Scientist: The target is peptide deformylase from Bacillales: MCVIYLVDEHGIEHEYFFINPKIIRESVHKIYLPQGEGCLSVDRPIYGIVPRNERITVKYKNLYGEEKILKLKGHASIVAQHEIDHLNGVMFFEHIDKVSPLSPPNNATSIY

The starting minibinder is: MPYILITVSLERLERLLEEAKLPSEETKRFTSIIKRAKKSGKSKTITFVFPPDSSSPFIRFLIFLARRRR

Co-folded model of the target and the binder:
């Protein structure tokens, strides 16, 4: 399970509790956070562009065991992909280009 | 200002929430999120995503700690 607390651009707070989340659809277009991704438990900063799908569809169970399907975009899409990777033992820095870590792919745009 | 993504362990969040001595409504909100995450037994962390100018005192505290503890 992953737990996400997100504050959107309107100041509205969103709580996501995803049990066994799976991405069942994903966009071709990629986005990235210009400052990268991180974790407070990481001993040292790891810098680099982490390309993520701009839009995804997630199938998951809620805290009541009900199956749900949710379409996410932008920051919510980024964090959901970050957390789903964690559940699969994948860290954000594994997506960083080892040759050109600060160069975004051609099909990726920054999101602030 | 770009959005900030911070992942924090449930154990650390509980200690931070106790130390912060927040207003009762904010304390109740985050305590509820932490309690539900712990009760499931399936999560060790909560990931916060927010603009850097969040009005939440607890979020501002997390930002402060993230910037100082590197």
């Amino acid at each position: 399970m992953c737990v996400i607390y997100l504050v959107d651009e309107h100041g509205i707070e969103h709580e996501y509790f995803f049990i066994n989340p799976k991405i069942i659809r994903e966009s071709v277009h990629k986005i990235y956070l210009p400052q990268g991704e991180g974790c407070l438990s990481v001993d040292r900063p790891i810098y680099g562009i982490v390309p993520r799908n701009e839009r995804i569809t997630v199938k998951y169970k809620n805290l009541y065991g009900e199956e749900k399907i949710l379409k996410l975009k932008g920051h919510a899409s980024i964090v959901a992909q970050h957390e789903i990777d964690h559940l699969n033992g994948v860290m954000f820095f594994e997506h960083i280009d080892k040759v050109s870590p600060l160069s975004p792919p051609n099909n990726a745009t920054s999101i602030y | 200002m770009p959005y900030i993504l911070i992942t924090v362990s449930l154990e650390r969040l509980e200690r931070l929430l106790e130390e912060a001595k927040l207003p009762s409504e904010e304390t109740k909100r985050f305590t509820s999120i932490i309690k539900r995450a712990k009760k499931s037994g399936k999560s060790k962390t909560i990931t916060f995503v927010f603009p850097p100018d969040s009005s939440s005192p607890f979020i501002r505290f997390l930002i402060f700690l993230a910037r100082r503890r590197r």

Colleague: Every structure and outcome here is a model's prediction, plausible but not verified by measurement.

Scientist: Would a variant with R to T at position 12, F to Y at 30 and K to G at 42 bind better or worse than the starting design?

Colleague: Worse, by prediction. Originally, the binder's helical R12 grazes target L40, helical F30 rests against target Y5, and loop residue K42 makes a backbone hydrogen bond with target M1. The variant has no reliable placement, so I can't single out a cause.

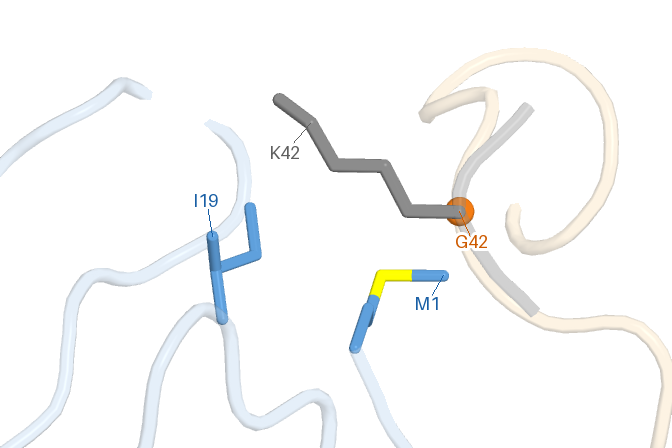
K to G at position 42 near target M1 and I19, with the old side chain gray, the new orange and the target blue. Here and below, any dashes link polar atoms that lie close in one sampled model; the text follows the consensus of the predictions, so the two can differ.

Scientist: Is complex formation favored by V to S at position 8, F to L at 30 and K to L at 42?

Colleague: It's predicted to be disfavored, with no dependable pose. V8, in the binder's first strand, lies against target L40. Polar serine may suit that neighbor poorly, but the other changes could also be responsible.

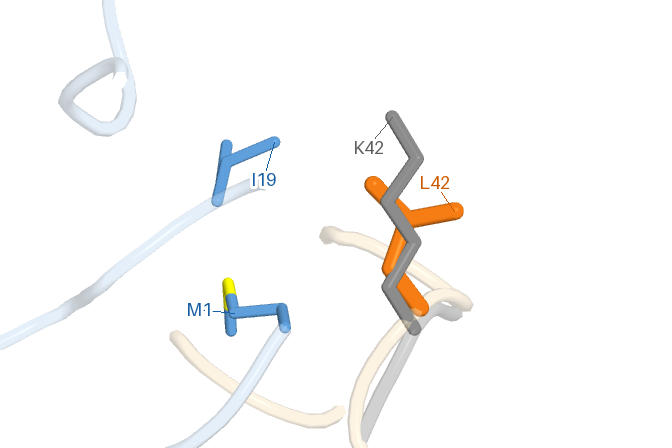
K to L at position 42, with target M1 and I19.

Scientist: Is I to L at position 33 neutral?

Colleague: No, it's predicted to be beneficial, and becomes the best design so far. In the binder's second helix, leucine keeps isoleucine's contacts with target Y5 and E15 and adds F17, while binder A37 gains target V3. Branching farther from the backbone probably helps it reach this largely hydrophobic strand surface.

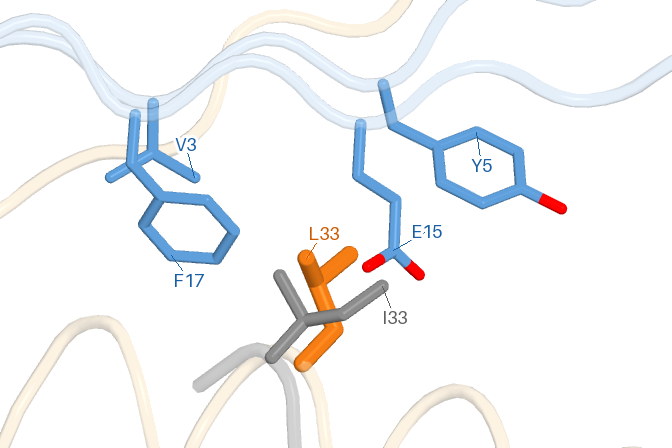
I to L at position 33, with target V3, Y5, E15 and F17.

Scientist: Do K to S at position 42 and T to Y at 47 make a better binder?

Colleague: No, a far poorer one in the model, with no trustworthy pose. Binder K42 now only brushes the target, but T47, in the second strand, pairs its backbone with target V3 and Y5, touches V79 and hydrogen-bonds to E83. Tyrosine may be too bulky there, though it isn't tested alone.

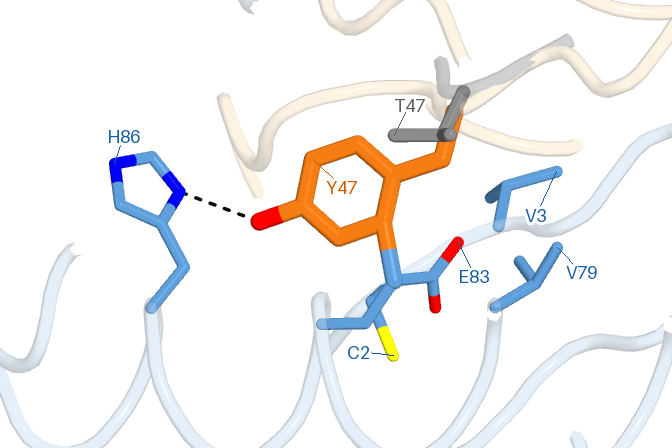
T to Y at position 47, with target V3, V79 and E83.

Scientist: Should I expect better or worse binding from F to W at position 50?

Colleague: Much worse; the model can't settle on a complex. F50, on the binder's second strand, sits against target V7. The larger ring may disturb that fit or the binder's own fold.

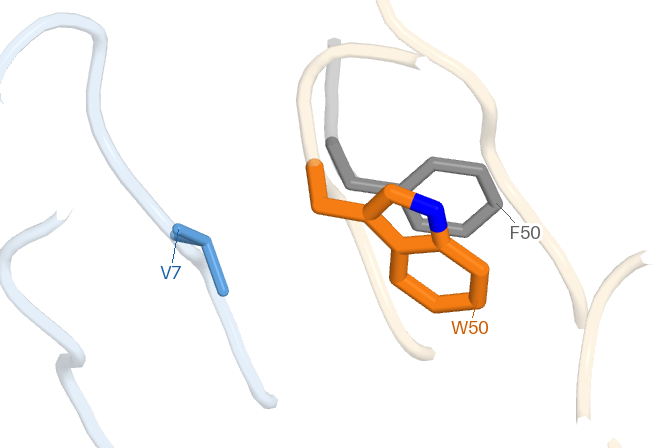
F to W at position 50, with target V7.

Scientist: Would the complex be favored by L to I at position 5, L to Q at 33, K to I at 42 and F to Y at 48?

Colleague: The prediction strongly disfavors it, and gives no reliable arrangement. Binder L5, on the first strand, normally meets target V79 and H82, while L33 and second-strand F48 cover target Y5. Extra polarity around that ring could hurt, but the changes can't be separated.

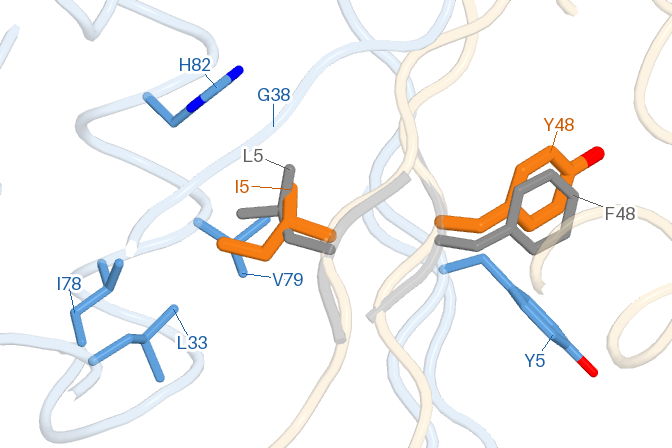
L to I at position 5 and F to Y at 48, with target Y5, V79 and H82.

Scientist: Does R to L at position 29 leave binding unchanged?

Colleague: No, it's predicted to be very detrimental, leaving the pose uncertain. R29, in the binder's second helix, forms a salt bridge with target E13. Leucine can't supply that charge, which likely explains the loss.

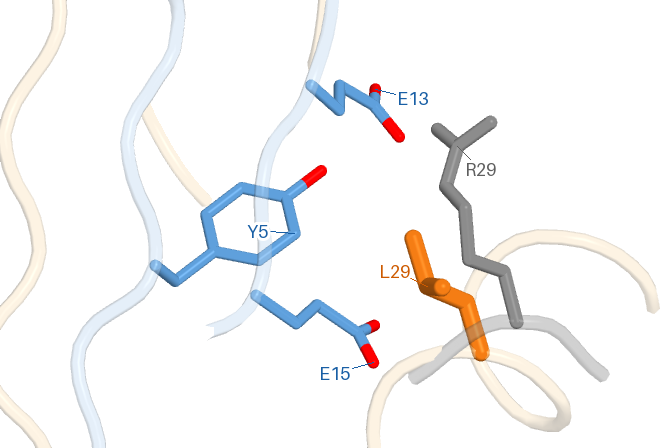
R to L at position 29, with target Y5, E13 and E15.

Scientist: Do P to H at position 2, L to M at 5 and K to G at 42 beat the best design so far?

Colleague: Yes, binding is predicted to improve, so all three carry forward. In the binder's opening loop, H2 retains target P34 and Q35 and adds Y112, perhaps through its larger ring. M5 keeps target V79 and H82, G42 only skims target M1, and A37 loses target V3. No single change can take the credit.

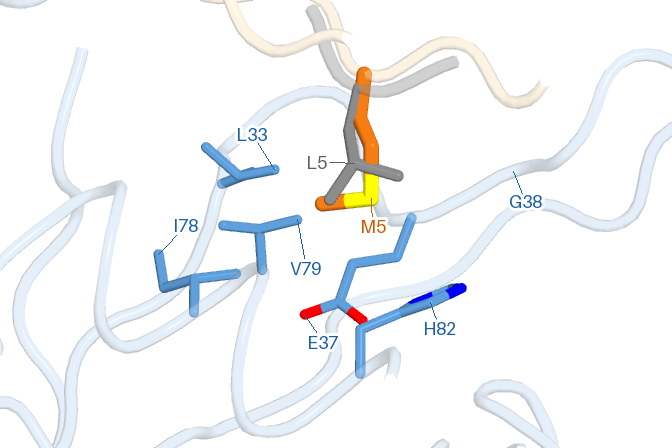
L to M at position 5, with target E37, V79 and H82.

Scientist: Would ordering P to A at position 51 get me stronger or weaker binding?

Colleague: Weaker, the model says. P51, just past the binder's second strand, nestles against target V7, which alanine hardly reaches. Proline's ring probably offers both nonpolar surface and rigidity.

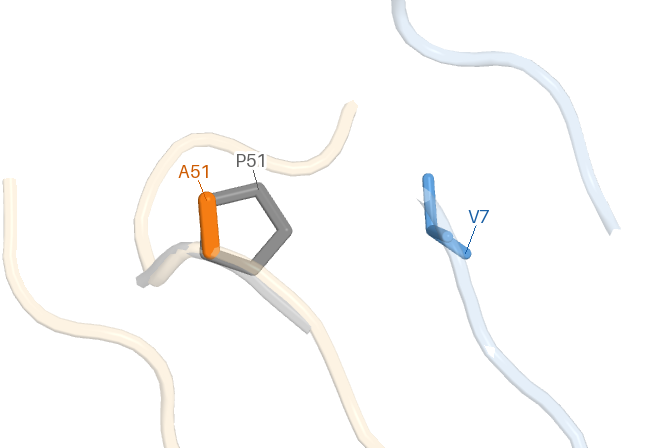
P to A at position 51, with target V7.

Scientist: Does V to L at position 49 favor or disfavor the complex?

Colleague: Neither, as predicted, so it isn't kept. This second-strand residue retains its backbone bonds to target Y5 and V7 and its contacts with L6 and V79. Leucine also reaches target H75, without evident benefit.

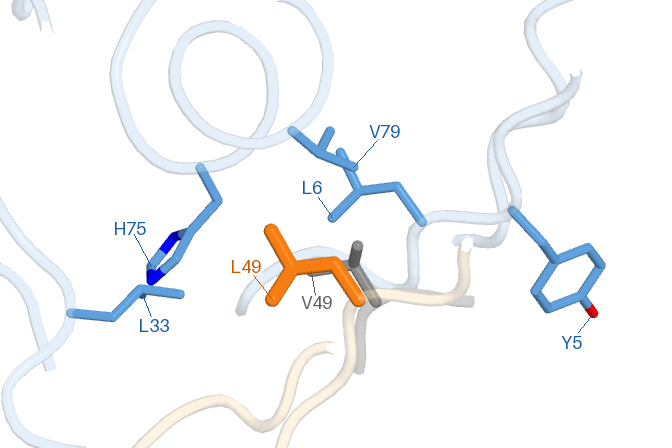
V to L at position 49, with target L6, H75 and V79.

Scientist: Is it neutral to combine S to A at positions 40 and 43, V to M at 49 and F to L at 50?

Colleague: No, the model finds it beneficial, and this becomes the best design so far. Binder M49 keeps the strand pairing and extends to H75 and I78 on the target's helix. Helical A40 still meets target M1, while loop residue A43 and strand residue L50 touch only lightly. Methionine's flexible reach is a plausible contributor, though unproven.

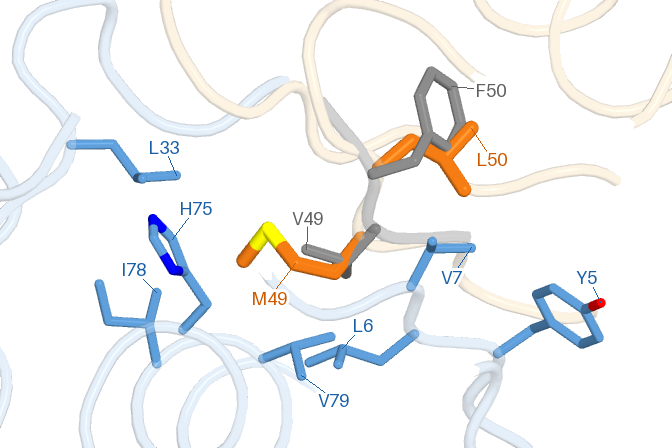
V to M at position 49 and F to L at 50, with target V7, H75, I78 and V79.

Scientist: Is the variant with L to F at position 33 and A to L at 43 a better binder?

Colleague: No, they're predicted to be on par, so neither change stays. Binder F33 adds target V3 to leucine's contacts, and L43 settles against target C2 and V3. The extra contact brings no apparent gain.

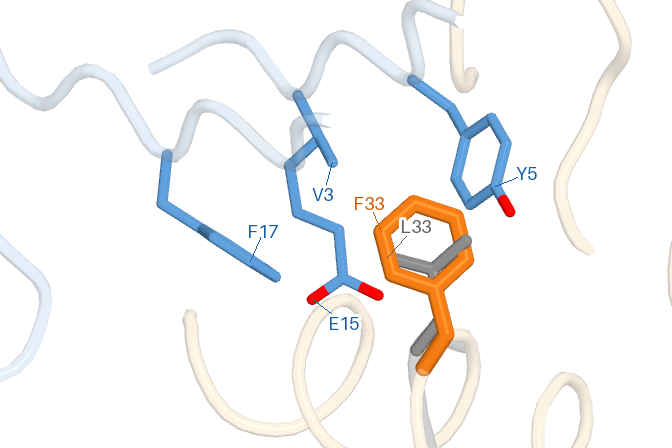
L to F at position 33, with target V3, Y5, E15 and F17.

Scientist: Does R to D at position 69 raise or lower binding?

Colleague: Neither; predicted binding is about the same, and arginine stays. Near the binder's end, it only grazes target L40, S41, V42 and Y47, and aspartate grazes just L40. Such loose contact probably explains why reversing the charge matters little.

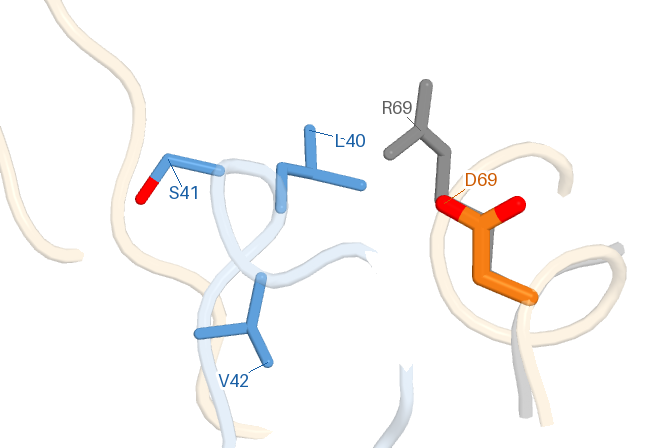
R to D at position 69, with target L40, S41 and V42.

Scientist: Is complex formation helped by F to Y at position 30, A to F at 40, A to L at 43 and F to W at 48?

Colleague: It's strongly disfavored in the model. Binder F40 adds target I19 and L63, and W48 stays on target Y5, but Y30 and L43 have no stable contact. Elsewhere, binder Y3 and T7 gain hydrogen bonds, while Y3 loses its bond to target E9, L33 loses target E15, and I59 loses target Y5. The combined bulk may shift the interface.

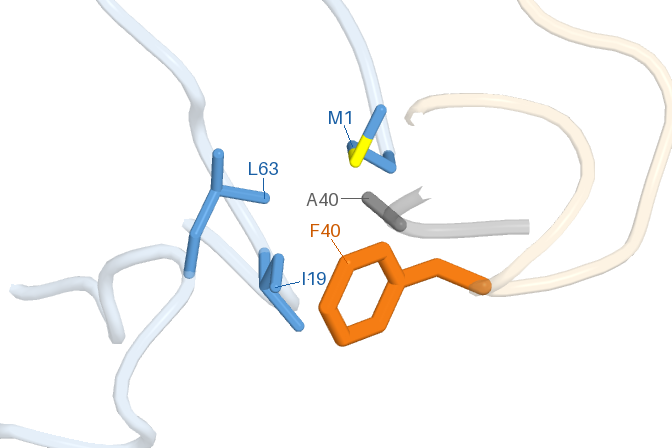
A to F at position 40, with target M1, I19 and L63.

Scientist: Are H to Y at position 2, T to G at 47 and R to W at 69 neutral together?

Colleague: Yes, neutral by prediction, and they aren't adopted. Binder Y2 keeps histidine's partners. G47 keeps the backbone pairing but loses target V79 and E83, while W69 spreads over the target loop from L40 to P45 and the binder's first strand gains backbone bonds to target G38. Gains and losses may cancel.

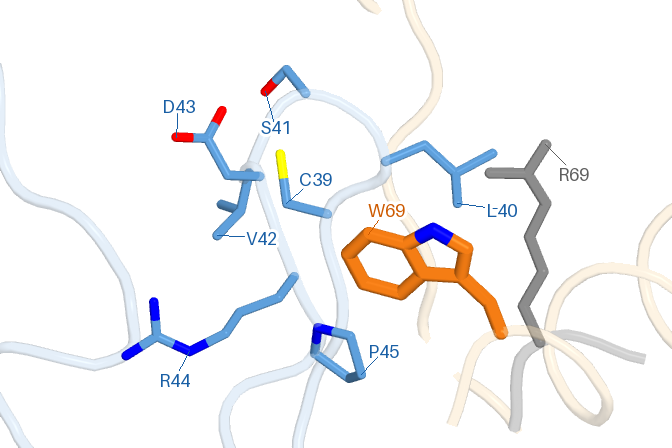
R to W at position 69, with target L40, V42, D43, R44 and P45.

Scientist: Do M to S at position 1 and A to V at 37 give a better binder?

Colleague: Yes, in the prediction, and both are kept. The binder's first residue scarcely touches target Y112 either way. In the second helix, A37 is by now back against target V3, and valine adds F17. Binder R36 loses F17, while A43 gains target M1. Valine filling that hydrophobic patch is the likelier cause, though it isn't isolated.

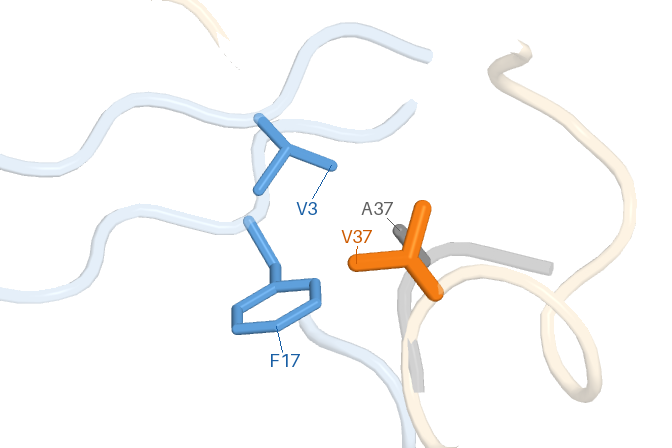
A to V at position 37, with target V3 and F17.

Scientist: Which design is best overall?

Colleague: That variant, which has a confident modelled interface and is predicted to bind far better than the start: SHYIMITVSLERLERLLEEAKLPSEETKRFTSLIKRVKKAGGAKTITFMLPPDSSSPFIRFLIFLARRRR

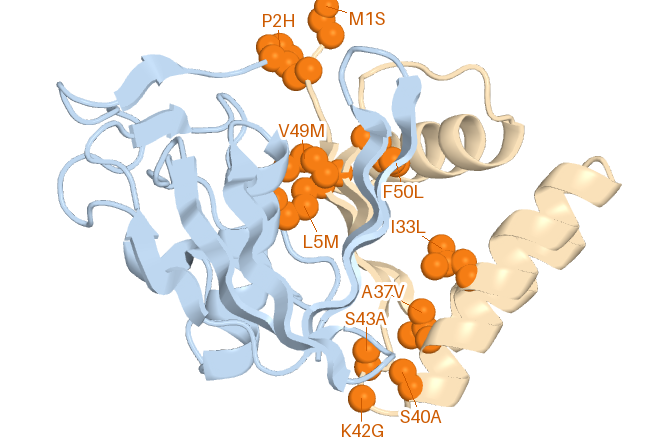
The final complex, with the target pale blue, the binder pale orange and side chains that differ from the start as orange spheres.

Scientist: What does this target want from a binder?

Colleague: The predictions favor backbone pairing of binder positions 47 and 49 with target V3, Y5 and V7, surrounded by well-fitted hydrophobic side chains. Binder F30, L33, F48 and I59 cover target Y5, V37 meets V3 and F17, and P51 holds V7. Methionines at 5 and 49 reach the target's helix around V79.

At the edges, they favor arginine at 29 for target E13. The best design also pairs R36 with target E15, has Y3 hydrogen-bonding to the target backbone from V7 to E9, and sets a ring at 2 against target P34, Q35 and Y112. Position 69 appears tolerant.

They argue against leucine at 29, tryptophan at 50 and alanine at 51, each harmful alone. Replacing F30 or F48, or putting tyrosine at 47, is suspect, though only seen in combinations. More contact alone doesn't ensure better predicted binding.